# Antibody Fv design against an anti-sigma factor antagonist

## The starting design

The design is an antibody Fv directed at an anti-sigma factor antagonist from Pseudomonadota. All structures and outcomes here are computed, and none has been measured.

Target: MSVSIHTQTQGQIAKIKLKGRFNFSAHREFRDAYTSALTDAQVKSFEIDMQDVDYIDSSALGMLLLLKERADAERKEIQIVRCSPVVLDVFKVANFKNLFKIS

Starting design: VH: EVKLQESGPSLVKPSQTLSLTCSVTGDSVSLDYWSWIRQFPGNRLEYMGFVFHLGYLFYNPSLKSRISITRDTSKNQYYLDLNSVTTEDTAVYYCANGFGDYWGQGTTVTVSS VL: DIELTQSPATLSVTPGNSVSISCRASQSVQLNSRKNALFWYQQKSHESPRLLIKYANQLESGIPSRFSGSGSGTDFTLSINSVETEDLAVYFCQQEKDELATFGGGTKLEIK

Binder residues carry H: or L: for the heavy or light chain, numbered sequentially along each chain. Residues without a prefix belong to the target.

The Fv sits across two mostly helical patches. CDR-H1 and CDR-H2 cover the one running from Ser59 to Arg70, where Gly62 lies beside the hydrophobic Leu65 and Leu66. CDR-H3 and the light chain meet the other, which presents Phe24, His27, Arg28, Glu29 and Arg31. Each variant is compared with the parent sequence, the best design up to that point.

## The heavy-chain loops at Glu69 and Arg70

The variant with glycine in place of H:Asp27, phenylalanine in place of H:Leu31 and tryptophan in place of H:His53 is predicted to lose affinity. The new rings lie against Leu66 and Glu69, but the H:Asp27 salt bridge and H:Leu31 backbone hydrogen bond to Arg70 disappear, as does the H:His53 hydrogen bond to Glu69. CDR-H3 also loses its backbone bonds to Arg28. The polar losses may outweigh the added bulk, though no single swap can be blamed.

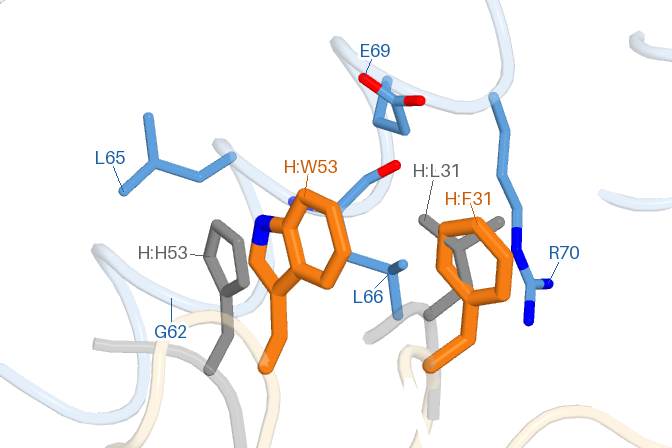
Tryptophan at H:53 and phenylalanine at H:31 near Leu65, Leu66, Glu69 and Arg70, with old side chains gray, new ones orange and target residues blue. Here and below, any dashes link polar atoms that lie close in one sampled model; some don't hold up in repeat predictions, and the text doesn't count them.

## The CDR3 loops around Phe24 and Arg28

Glycine in place of L:Glu96 is expected to leave binding about unchanged. The glutamate touches Phe24, hydrogen-bonds to His27 and forms a salt bridge with Arg28, while glycine makes no lasting contact. These interactions may only just repay the cost of stripping water from a charged group.

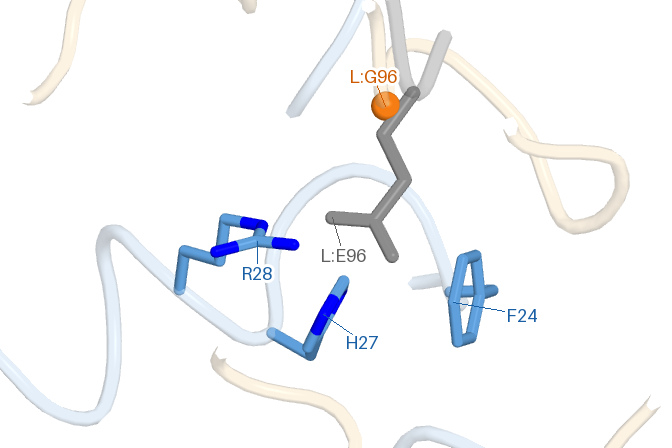
Glycine in place of L:Glu96, with Phe24, His27 and Arg28.

With asparagine in place of H:Phe52, tyrosine in place of H:Phe99 and arginine in place of L:Glu99, predicted binding falls sharply. The Fv can no longer be placed reliably, so the new contacts are unknown. In the parent sequence, H:Phe52 covers Gly62, Met63 and Leu66, H:Phe99 lies along His27, Arg28 and Arg31, and L:Glu99 touches Phe24. Lost hydrophobic cover and added positive charge are both plausible causes.

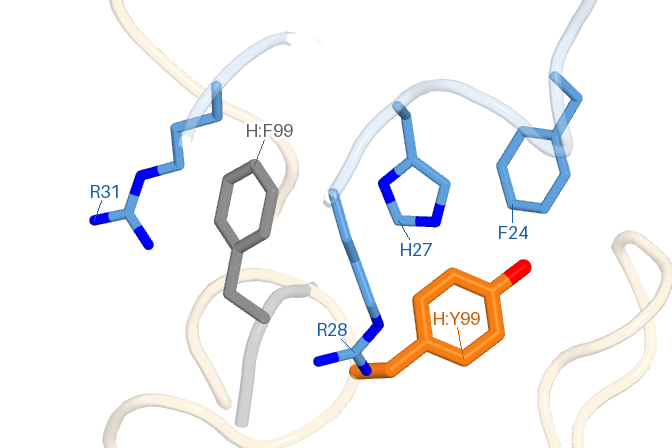
Tyrosine in place of H:Phe99, laid onto the earlier pose beside Phe24, His27, Arg28 and Arg31.

The variant with phenylalanine in place of H:Leu54, aspartate in place of H:Phe99 and glycine in place of L:Asp98 should lose affinity, by the prediction. H:Asp99 trades the ring's packing for salt bridges to Arg28 and Arg31, while those of H:Asp101 to Arg31 and H:Asp27 to Arg70 vanish. H:Phe54 keeps Leu65 but not Leu61 or Gly62, and L:Gly98 gives up a marginal contact with Phe24. Charge pairing apparently fails to make up for the combined losses.

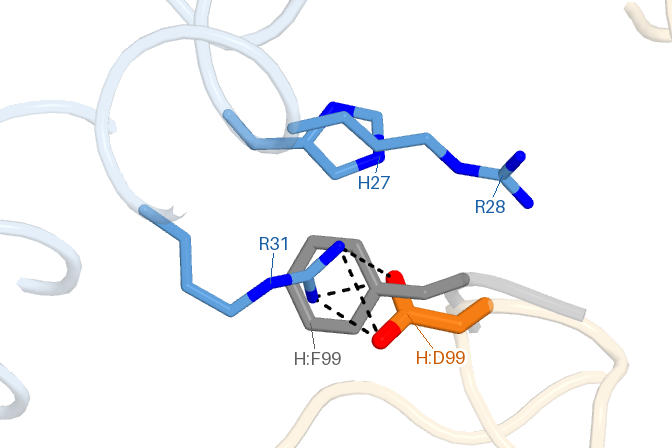
Aspartate in place of H:Phe99, with His27, Arg28 and Arg31.

The prediction is that glycine in place of L:Glu96, asparagine in place of L:Asp98 and arginine in place of L:Glu99 together weaken binding greatly. No dependable binding mode emerges. The glycine is tolerated alone, which points to the other swaps or the combination. CDR-L3 sheds its acidic side chains and gains a positive one, probably a poor match for the region around Arg28.

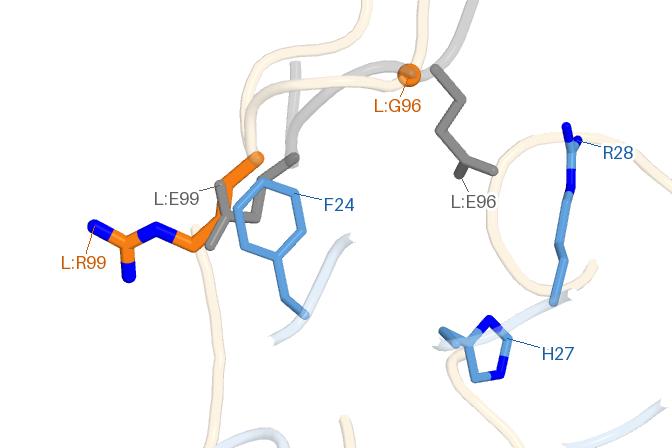
Glycine in place of L:Glu96 and arginine in place of L:Glu99, with Phe24, His27 and Arg28.

## The edge of CDR-H1

With alanine in place of H:Asp32, modelled binding falls. The aspartate only grazes Leu66 and Arg70, and alanine keeps just the brush with Leu66. Further away, H:Gly98 and H:Phe99 lose their backbone hydrogen bonds to Arg28. The aspartate may help position the loops or offset the charge of Arg70.

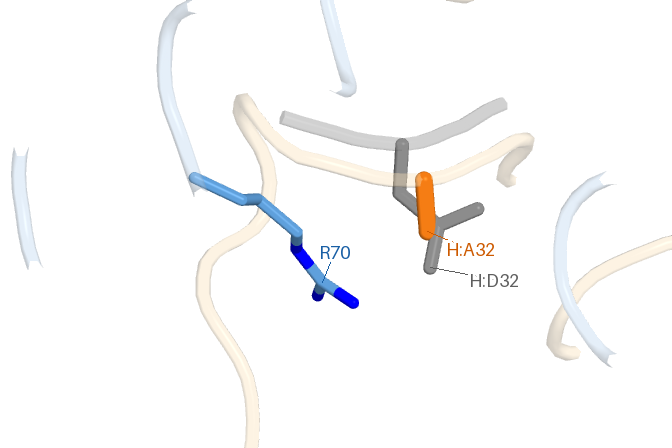
Alanine in place of H:Asp32, with Arg70.

The variant with asparagine in place of H:Ser30 is predicted to keep roughly the affinity of the parent sequence. Serine skims Leu66 and Glu69, and asparagine skims only Glu69. Either small polar residue seems to suit this peripheral position.

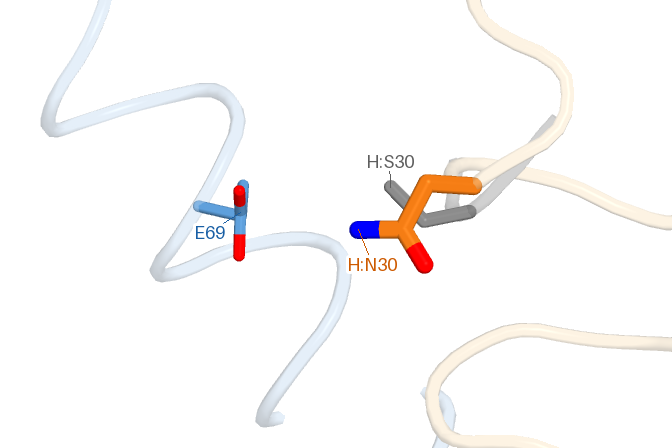
Asparagine in place of H:Ser30, with Glu69.

## The surface beside His27

Arginine in place of L:Glu96 is expected to weaken binding severely. The model finds no convincing placement for the Fv. Since glycine is tolerated here, losing the glutamate's bonds to His27 and Arg28 is unlikely to be the cause. More probably, a long, positive side chain crowds the site and repels Arg28.

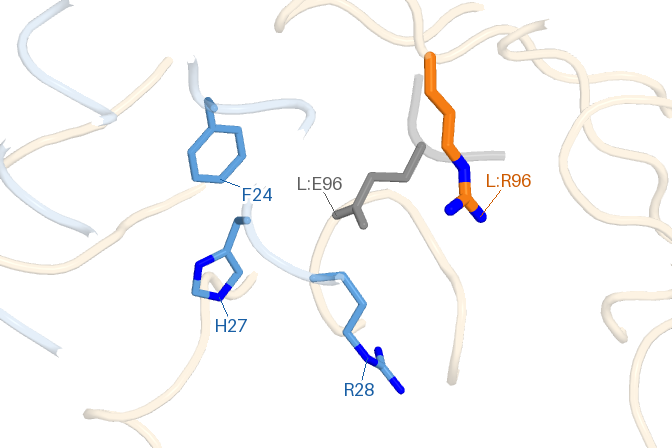
Arginine in place of L:Glu96, with Phe24, His27 and Arg28.

With isoleucine in place of H:Gly98, predicted binding rises. Glycine offers only a backbone hydrogen bond to Arg28. Isoleucine keeps it and also nestles against Phe24 and His27, although L:Glu96 loses touch with Phe24. The branched side chain probably fills space and buries nonpolar surface. This variant becomes the parent sequence.

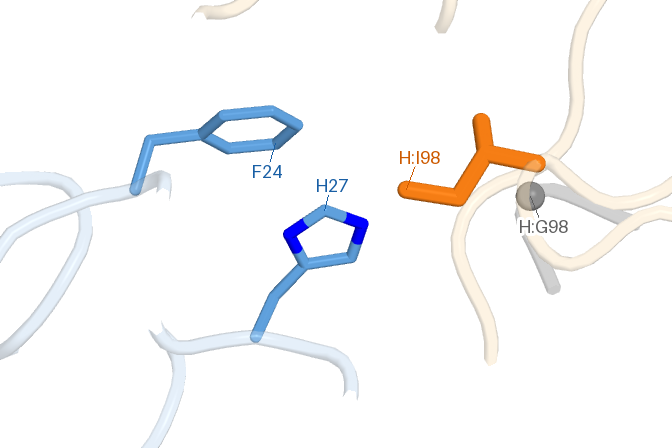
Isoleucine in place of H:Gly98, with Phe24 and His27.

The variant with tyrosine in place of H:Phe99, aspartate in place of L:Glu96 and threonine in place of L:Asp98 is predicted to gain affinity. Tyrosine preserves the ring's contacts with His27, Arg28 and Arg31, aspartate still bonds to His27 and Arg28, and threonine stays at the fringe of Phe24. Meanwhile H:Tyr33 leaves Phe24 and His27 to meet Leu66 and hydrogen-bond to the backbone of Gly62 and Met63. That shift may explain the gain, but it cannot be credited to one swap. All three are carried forward.

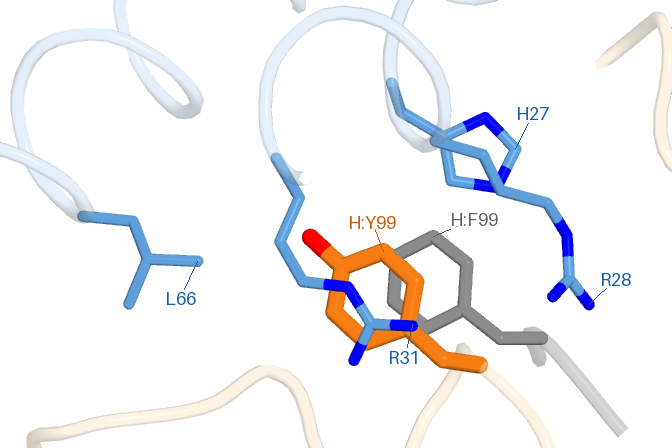
Tyrosine in place of H:Phe99, with His27, Arg28, Arg31 and Leu66.

## CDR-H2 around Gly62

The prediction is that tyrosine in place of H:His53 strengthens binding. Histidine hydrogen-bonds to Glu69, whereas tyrosine only brushes Leu65 and Glu69, so its own contacts do not explain the gain. The benefit may lie with its neighbours: H:Leu31 reaches Ala73, and H:Tyr56 moves from Ser59 onto Leu61 and Gly62, though H:Leu54 leaves Leu65. The swap joins the parent sequence.

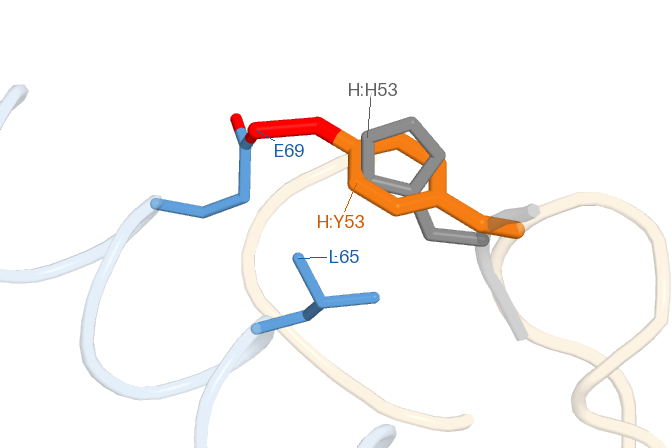
Tyrosine in place of H:His53, with Leu65 and Glu69.

With asparagine in place of H:Tyr56, computed binding stays about level. The ring's contacts with Ser58, Leu61, Gly62 and Leu65 give way to a hydrogen bond with the Ser58 backbone. H:Leu54 returns to Leu65, which may help compensate. The parent sequence keeps its tyrosine.

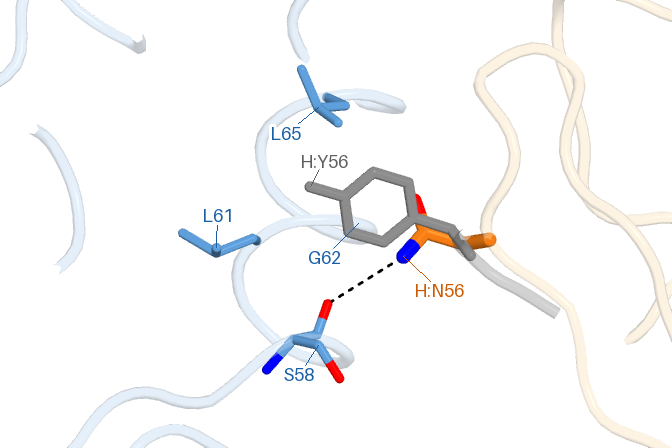
Asparagine in place of H:Tyr56, with Ser58, Leu61, Gly62 and Leu65.

## The centre and rim of the interface

The variant with arginine in place of H:Tyr33, arginine in place of L:Gln94 and valine in place of L:Thr98 is predicted to lose a great deal of affinity. H:Arg33 turns to Phe24 and His27, abandoning the tyrosine's hold on Gly62 and Leu66. L:Arg94 puts positive charge close to Arg28, which glutamine merely skirts, and L:Val98 loses the faint contact with Phe24. H:Leu31 also loses its bond to Arg70. Repulsion and the missing tyrosine are likely contributors, though neither is tested alone.

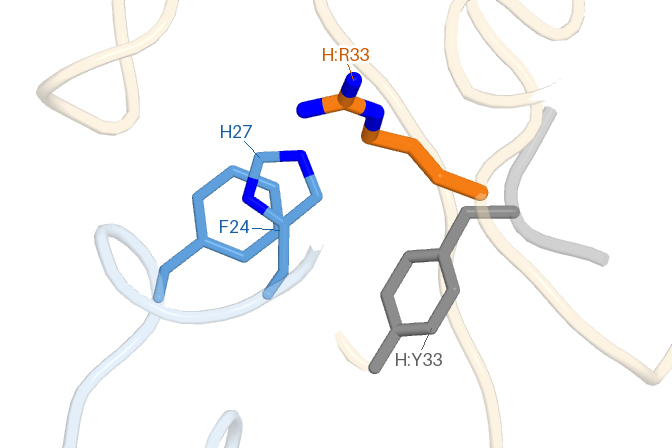
Arginine in place of H:Tyr33 near Phe24 and His27, with the old binder laid onto the new pose.

Arginine in place of H:Leu54 is expected to strengthen binding. Neither side chain makes steady contact with the target in this background, so the contacts offer no explanation. An exposed position may simply suit a charged residue better than a hydrophobic one. The swap is carried forward.

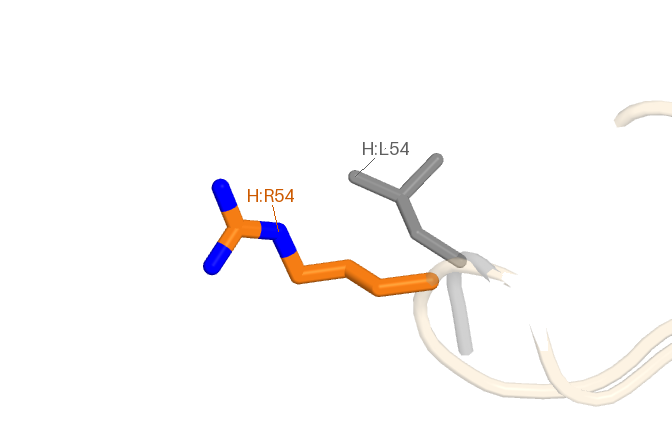
Arginine in place of H:Leu54, with no target residue close enough to be drawn.

With arginine in place of H:Tyr99, predicted binding falls. Tyrosine spans His27, Arg28, Arg31 and Leu66 and makes a backbone hydrogen bond to Arg28, while arginine touches only Phe24. The hydrogen bonds from H:Leu31 to Arg70 and H:Tyr33 to Gly62 also go, although H:Asp32 gains a salt bridge with Arg31. A ring probably fits among the target's arginines better than another positive charge does.

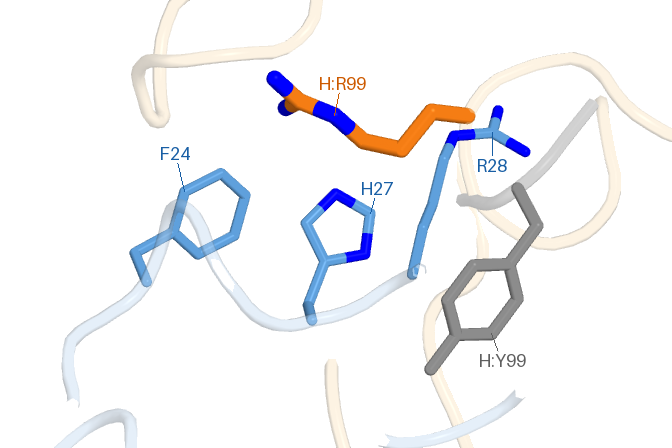
Arginine in place of H:Tyr99 near Phe24, His27 and Arg28, with the old binder laid onto the new pose.

## The resulting design

The best design carries H:Tyr53, H:Arg54, H:Ile98, H:Tyr99, L:Asp96 and L:Thr98. Its predicted binding is far stronger than that of the starting design, and its interface is modelled with confidence.

Final design: VH: EVKLQESGPSLVKPSQTLSLTCSVTGDSVSLDYWSWIRQFPGNRLEYMGFVFYRGYLFYNPSLKSRISITRDTSKNQYYLDLNSVTTEDTAVYYCANIYGDYWGQGTTVTVSS VL: DIELTQSPATLSVTPGNSVSISCRASQSVQLNSRKNALFWYQQKSHESPRLLIKYANQLESGIPSRFSGSGSGTDFTLSINSVETEDLAVYFCQQDKTELATFGGGTKLEIK

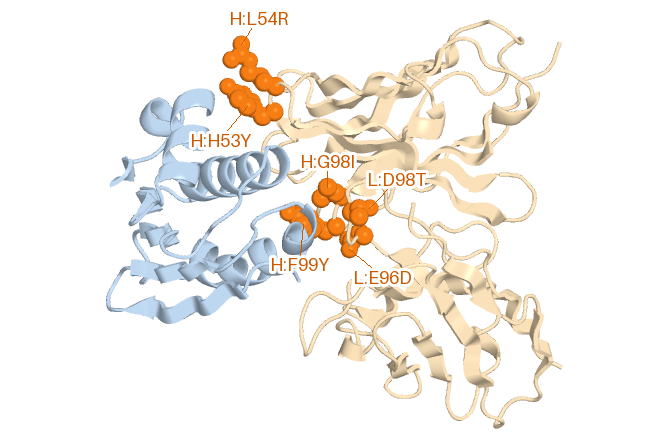
The whole final complex, with the target pale blue, the binder pale orange and side chains that differ from the start as orange spheres.

## What this target wants from a binder

The predictions favor a hydrophobic and aromatic centre, with isoleucine at H:98 against Phe24 and a ring at H:99 along His27, Arg28 and Arg31. H:Tyr33 and H:Phe52 cover the patch around Leu66, though both are only ever changed alongside other swaps. Tyrosine is favored over histidine at H:53 and arginine over leucine at H:54, for less clear reasons.

Acidic residues ring that centre, with H:Asp32 at Arg70, H:Asp101 at Arg31 and L:Asp96 at Arg28. Of these positions, H:32 suffers on changing to alanine, while L:96 tolerates glycine. H:30 and H:56 both accept asparagine.

Above all, the predictions argue against positive charge near Arg28. Arginine alone lowers predicted binding at L:96 and H:99, and every combination containing it at L:94 or L:99 fares much worse than its parent sequence.